# Side-chain replacements in a nanobody against an ArsR-type protein

The target is an HTH arsR-type domain-containing protein from Bacillales.

Target sequence: MLSMMKLLQKNECCVCEFVEIFNIGQSAISQHLRKLKDVGLVRETRKGQWVFYSLNHTSDMYGLVQQILAFIPNQDQRIIALEKQGLRIICE

Starting nanobody, numbered sequentially along the chain: QVQLQESGGGLVQAGGSLRLSCAASGSVSSIDLMGWYRQAPGKEREFVAAIFSPGYINYADSVKGRFTISRDNAKNTVYLQMNSLKPEDTAVYYCAVRLFSEPGKRYWGQGTQVTVSS

Predicted structure:
Amino acid sequence: MLSMMKLLQKNECCVCEFVEIFNIGQSAISQHLRKLKDVGLVRETRKGQWVFYSLNHTSDMYGLVQQILAFIPNQDQRIIALEKQGLRIICE
Amino acid sequence: QVQLQESGGGLVQAGGSLRLSCAASGSVSSIDLMGWYRQAPGKEREFVAAIFSPGYINYADSVKGRFTISRDNAKNTVYLQMNSLKPEDTAVYYCAVRLFSEPGKRYWGQGTQVTVSS
């Protein structure tokens, strides 16, 4: 899902944040993230009780992914909407 | 299923304090977020404060420093201590709960009225 990867370009996100942003079931979000992780495009980071996802900067495909994402519309408004509802999680 | 019961609303003069409570019952073992939202007449419901299961807390900018959210895990109850109240805090305050098992859904209470007179 390219919109999810576009969000990860500037943000770390957990599954629950993606569910709220895209209004898609948790199992579908988790399946997408698992596939992206398995091919090395994203990585997981555990922060306390949460698992956050980010783009994998060490991937051989990182430069290509950045070029592809340049064609995807900016998704910042989705993060702002999440923050306005108090649902955004920011770990230091 | 989660059932929510708010209490603690009322009429108070500006500068005063109130403490809201919200008790959750039913399937409470999977709660990942408890929070407070408010709706003034003619306005959309807005976020006030939320506490996540591990203890992470968010506040709306308009209440930061004046309101404190807290939780009693033994009673499955969330509290909102409201200090330095202003007339613009007048609203119906709603408790909301989200479950780990239902991440796209929030359960809502019936609301409690808070009125701050000048």

All structures and binding effects described here, however plausible, are computed predictions rather than measurements.

## Leu33Val

As a variant of the starting nanobody, Leu33Val is predicted to bind about equally well. In CDR1, Leu33 only grazes target Leu87, whereas the shorter, branched valine rests against it. The closer contact brings no clear advantage, so the starting design remains the template, the best design so far on which each variant is built.

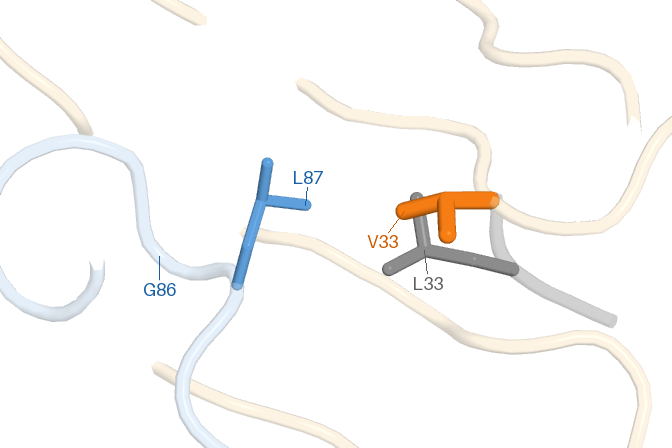
Leu33Val near target Gly86 and Leu87, with the old side chain gray, the new one orange and target residues blue. These views use one predicted model apiece and draw its polar contacts as dashes; only those that persist from model to model count as bonds in the text.

## Pro54Asn, Tyr56Lys and Pro103Tyr

This variant's predicted binding is on par with the template's. In CDR3, Tyr103 extends proline's contact with target Val19 to Val15, Cys16 and Gln26. In CDR2, Asn54 keeps target Trp50 but leaves Gln49, which now hydrogen-bonds to binder Ser53. Lys56 still touches target Ile90 but loses tyrosine's hydrogen bond to that residue's backbone and its contact with Ile89. Gains and losses may cancel, and the template stays.

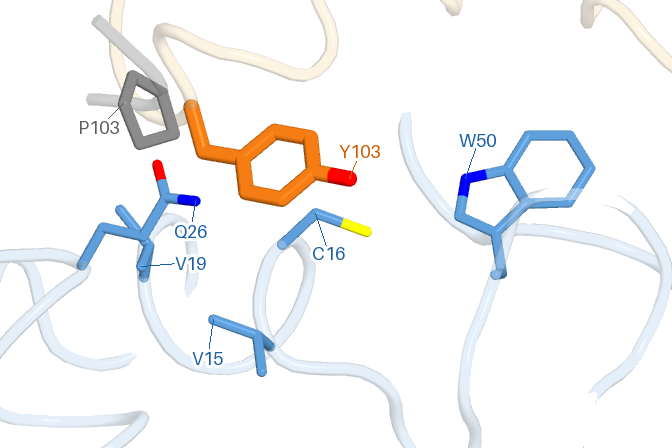
Pro103Tyr with target Val15, Cys16, Val19, Gln26 and Trp50.

## Val28Ile, Phe52Tyr and Phe100Ser

With these replacements, modelled association is disfavored relative to the template, and no reliable bound arrangement emerges. In the template, Val28 in CDR1 has no steady contact, Phe100 in CDR3 brushes target Gln26, and Phe52 in CDR2 lies against target Trp50, Leu87 and Ile89. A hydroxyl may be costly in that hydrophobic patch, but the three effects cannot be separated.

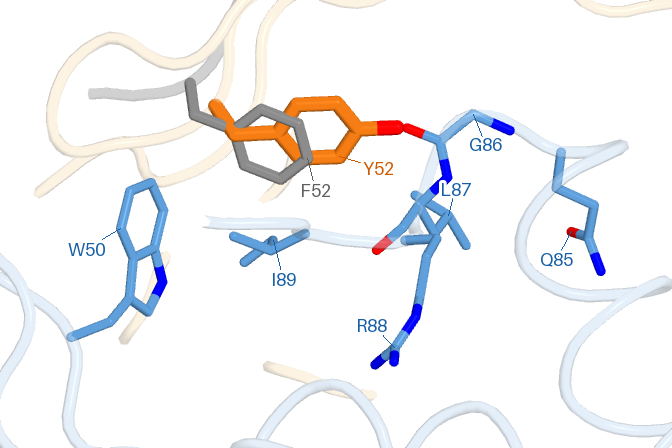
Phe52Tyr, overlaid on the template's pose, with target Trp50, Leu87 and Ile89.

## Gly104Ser

Gly104Ser is a predicted loss for binding. Gly104 in CDR3 lightly touches Val19 and Glu20 on a target helix. The variant cannot be placed with confidence, so the cause is uncertain, though a polar hydroxyl may be a poor neighbor for that valine.

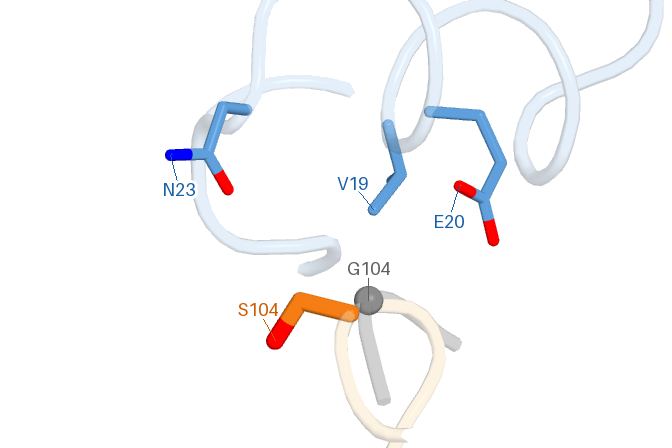
Gly104Ser, overlaid on the template's pose, with target Val19, Glu20 and Asn23.

## Phe52His

The Phe52His variant is predicted to be a weaker binder than the template, and its position on the target is uncertain. Histidine keeps a flat ring but is smaller and more polar than phenylalanine. This single replacement suggests that the patch formed by target Trp50, Leu87 and Ile89 needs a hydrophobic partner.

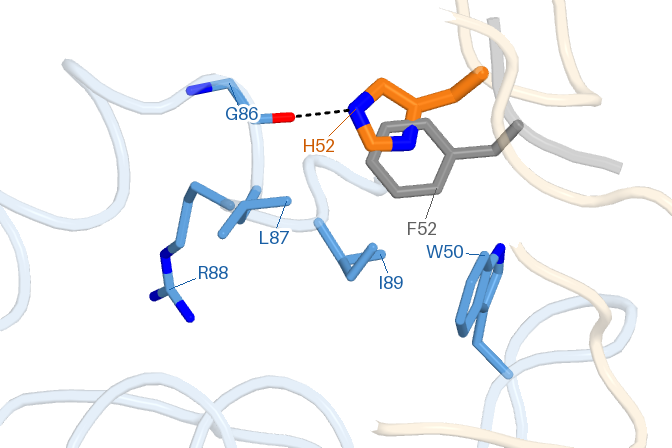
Phe52His with target Trp50, Leu87 and Ile89.

## Pro103Asn

With Pro103Asn, the nanobody is expected to bind about as tightly as the template. Proline's packing against target Val19 gives way to glancing contacts with Val19, Gly25 and Gln26. Position 103 seems tolerant, but the replacement is not kept.

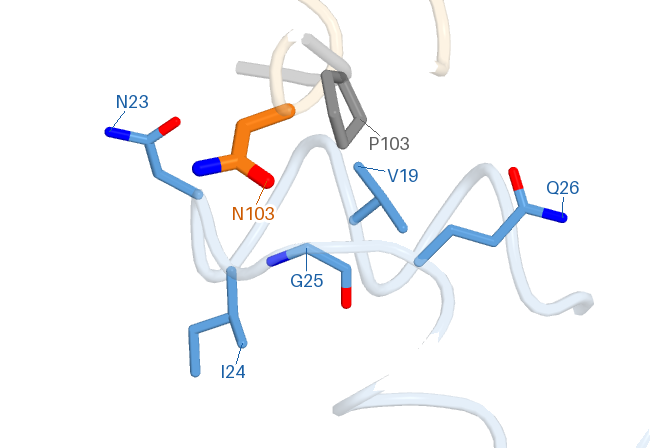
Pro103Asn with target Val19, Gly25 and Gln26, the template overlaid on the new pose.

## Ser101Tyr

For the binder carrying Ser101Tyr, computed association roughly matches the template's. Neither side chain at this CDR3 position makes lasting contact with the target. Elsewhere, binder Leu33 settles against target Leu87 and binder Arg106 forms a salt bridge with target Glu20, without evident benefit. Serine stays.

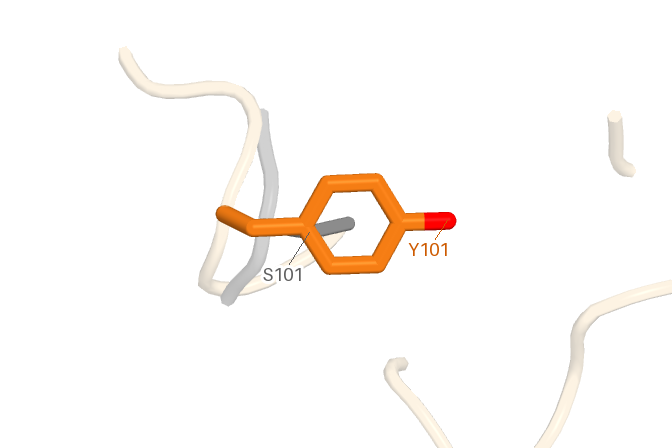
Ser101Tyr, with no target residue close enough to draw.

## Asn58Leu

Asn58Leu comes out as a loss for predicted binding. Asn58 in CDR2 hydrogen-bonds to the backbone of Gly86 and Arg88 in a target loop. Leucine is similar in size, but its side chain cannot form hydrogen bonds, which may explain why the variant finds no convincing fit.

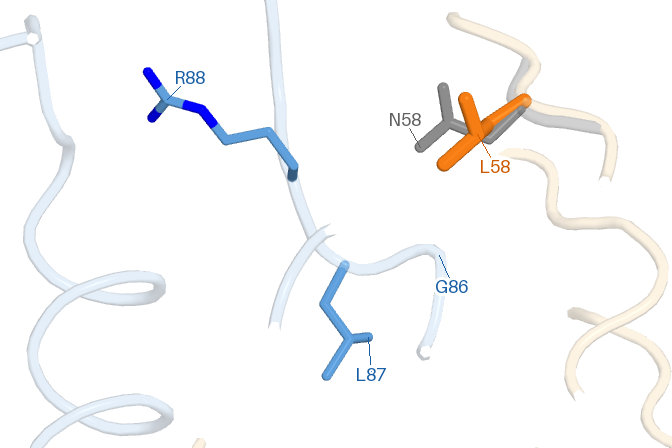
Asn58Leu, overlaid on the template's pose, with target Gly86, Leu87 and Arg88.

## Leu33Phe, Phe52Tyr and Tyr56Trp

This variant is modelled as a weaker binder than the template and yields no dependable complex. All three side chains grow beside the same target loop, where the originals meet Leu87, Ile89 and Ile90. Crowding is plausible, as is a cost from the Tyr52 hydroxyl, but neither is tested alone.

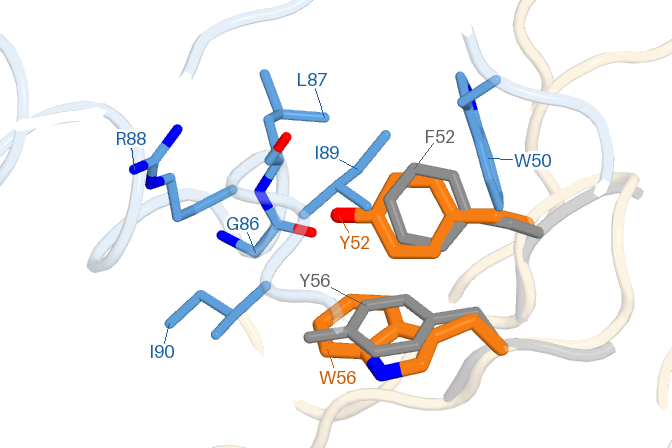
Tyr56Trp and Phe52Tyr, overlaid on the template's pose, with target Trp50, Leu87, Ile89 and Ile90.

## Leu33Val, Tyr56His and Gly104Pro

Binding is predicted to be tighter than the template's. Where glycine made only faint contacts, Pro104 lies against target Val19 and Asn23. Binder Pro103 releases target Val19, while binder Glu102 gains contact with target Gly25 and a hydrogen bond to Ser27. Val33 meets target Leu87, and His56 trades tyrosine's packing and backbone hydrogen bond for light touches on target Trp50, Arg88, Ile89 and Ile90.

Proline may stiffen CDR3 and supply a nonpolar surface that glycine and serine lack. Leu33Val alone was neutral, but the gain cannot be assigned to any one replacement. All three enter the new template.

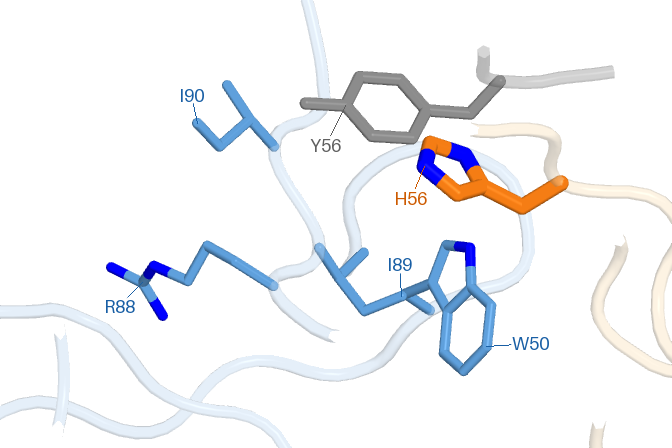
Tyr56His with target Trp50, Arg88, Ile89 and Ile90.

## Pro54Asn

With Pro54Asn, predicted association is strongly favored over the template. Both residues lie against target Gln49 and Trp50, and proline's backbone hydrogen bond to Gln49 disappears. The gains lie elsewhere: binder His56 hydrogen-bonds to target Trp50, Glu102 bonds to the backbone of target Ser27, and Pro104 reaches target Ile24. Binder Val33 loosens from target Leu87, and Arg106 loses its hydrogen bond to target Gln85.

Removing proline's constraint may let CDR2 settle and reseat the nanobody. The same replacement brought no net gain alongside Lys56 and Tyr103, so its value probably depends on its surroundings. This variant becomes the template.

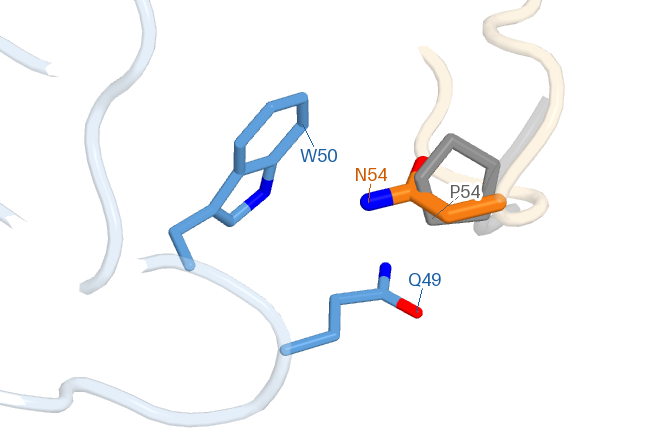
Pro54Asn with target Gln49 and Trp50.

## Asn58Leu on the Asn54 template

Here Asn58Leu is a large predicted loss for binding, with no trustworthy bound structure. The template's Asn58 still bonds to the backbone of target Gly86 and Arg88, and the contacts acquired elsewhere apparently cannot substitute for that anchor.

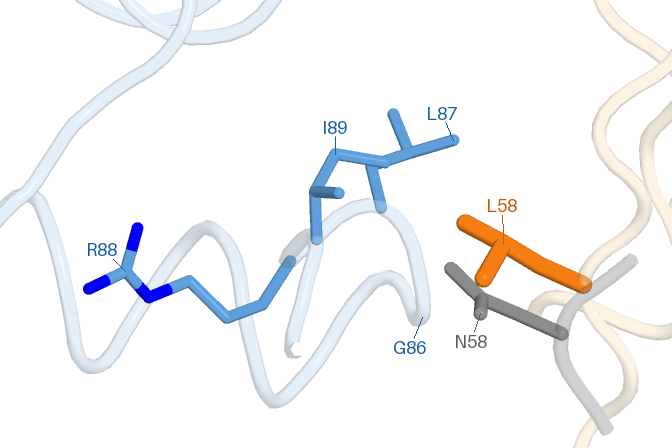
Asn58Leu with target Gly86, Leu87, Arg88 and Ile89.

## Val33Phe, Asn54Pro and Pro104Gly

As a variant of the template, this combination is predicted to be a much weaker binder. Phe33 rests on target Leu87 and Pro54 keeps target Gln49 and Trp50, but Gly104 merely skims target Glu20 and Asn23. Binder His56 loses its bond to target Trp50, and Glu102 its hold on target Gly25 and Ser27.

Binder Pro103 takes over target Val19 and Ile24, and Arg106 regains target Gln85, evidently without making up the difference. Restoring two starting residues probably undoes the earlier gains, though Phe33 may contribute. The template stays.

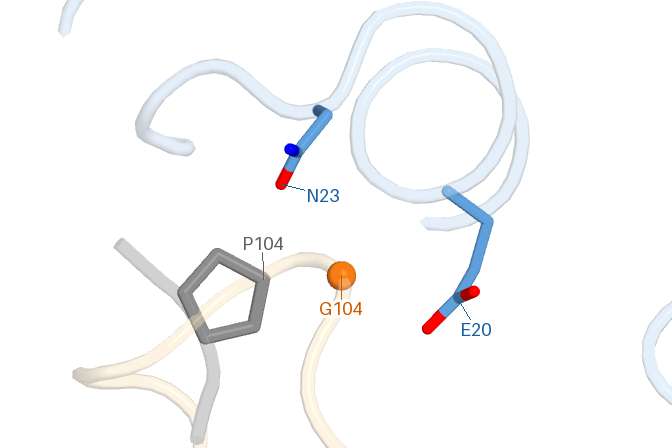
Pro104Gly with target Glu20 and Asn23, the template overlaid on the new pose.

## Ile57Thr

For the binder carrying Ile57Thr, computed association is favored over the template. Neither residue at this CDR2 position touches the target steadily, although Arg98 in CDR3 gains a hydrogen bond to the backbone of target Cys16. Local contacts do not explain the improvement, which may be indirect. Thr57 joins the template.

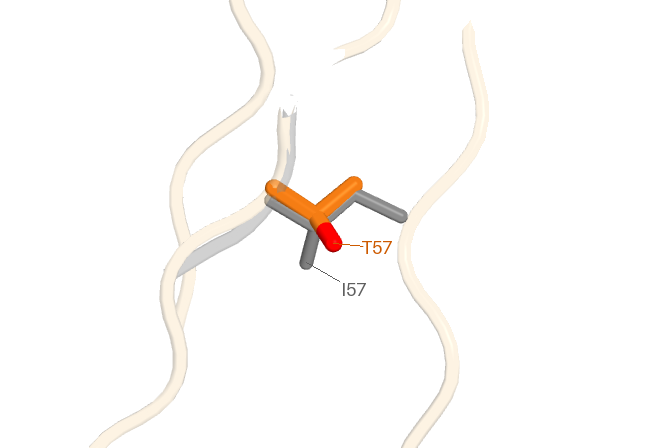
Ile57Thr, with no target residue close enough to draw.

## Asn58Arg

Asn58Arg amounts to a large loss in predicted binding, and the variant has no well-defined placement. Arginine can donate hydrogen bonds, but it is long and charged. Together with the leucine results, this suggests that the backbone of target Gly86 and Arg88 calls for both the polarity and the short reach of asparagine, which is retained.

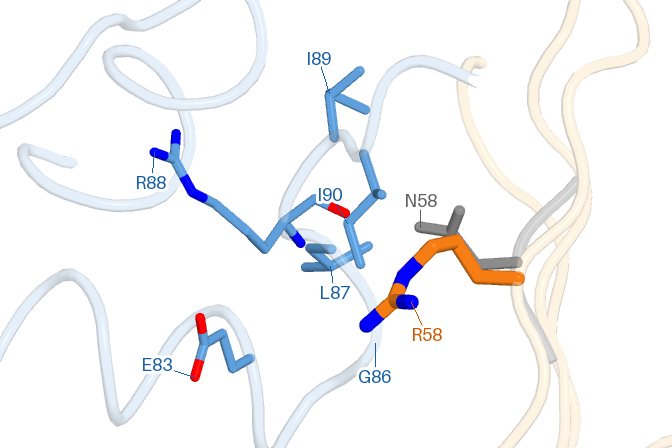
Asn58Arg with target Glu83 and the loop from Gly86 to Ile90.

## Phe52Pro, Glu102Lys and Arg106Gln

This variant is expected to bind far more loosely than the template, and no credible complex emerges. Pro52 removes the aromatic ring that covers target Trp50, Leu87 and Ile89. Lys102 reverses the charge of a residue that hydrogen-bonds to the backbone of target Gln26 and Ser27. Gln106 cannot reproduce arginine's salt bridge with target Glu20. Any of these could be responsible, and none is kept.

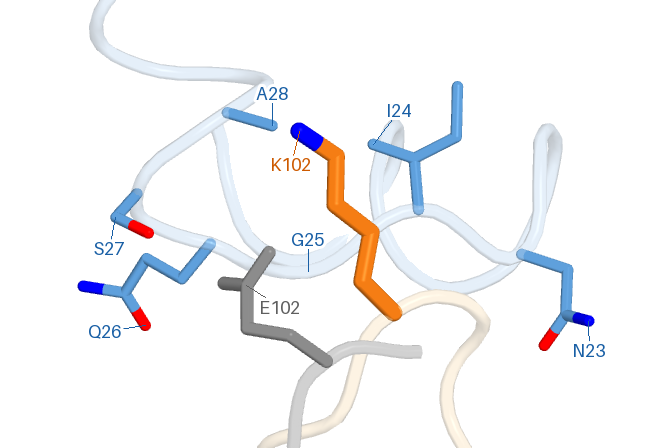
Glu102Lys, overlaid on the template's pose, with target Asn23 through Ala28.

## The resulting nanobody

The best design carries Leu33Val, Pro54Asn, Tyr56His, Ile57Thr and Gly104Pro. It is predicted to bind far better than the starting nanobody, and its interface is modelled with confidence.

Final sequence: QVQLQESGGGLVQAGGSLRLSCAASGSVSSIDVMGWYRQAPGKEREFVAAIFSNGHTNYADSVKGRFTISRDNAKNTVYLQMNSLKPEDTAVYYCAVRLFSEPPKRYWGQGTQVTVSS

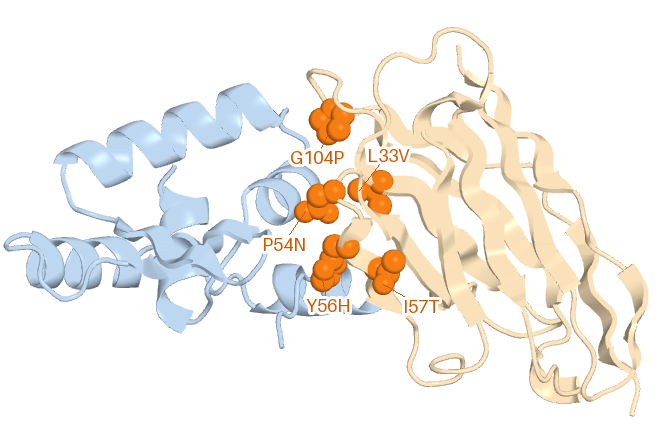
The final complex, with the target pale blue, the binder pale orange and side chains that differ from the start as orange spheres.

## What this target wants from a binder

The predictions favor two anchors in CDR2: hydrophobic Phe52 against target Trp50, Leu87 and Ile89, and the short amide of Asn58 against the backbone of target Gly86 and Arg88. Between them, they favor Asn54 beside target Gln49 and Trp50, in a setting where His56 hydrogen-bonds to that tryptophan, and threonine at position 57. Framework Tyr37 and Phe47 add aromatic contacts around target Gln85.

In CDR3, the favored design sets nonpolar Pro104 against target Val19, Asn23 and Ile24, and Phe100 against target Gln26. Glu102 offers hydrogen-bond acceptors to the backbone of target Gln26 and Ser27, while positively charged Arg98 and Arg106 pair with target Glu20. The individual contributions of these residues are not isolated.

Binder positions 33, 101 and 103 tolerate the single replacements tried. The predictions argue against a more polar ring at 52, leucine or arginine at 58, serine at 104, and enlarging positions 33, 52 and 56 together.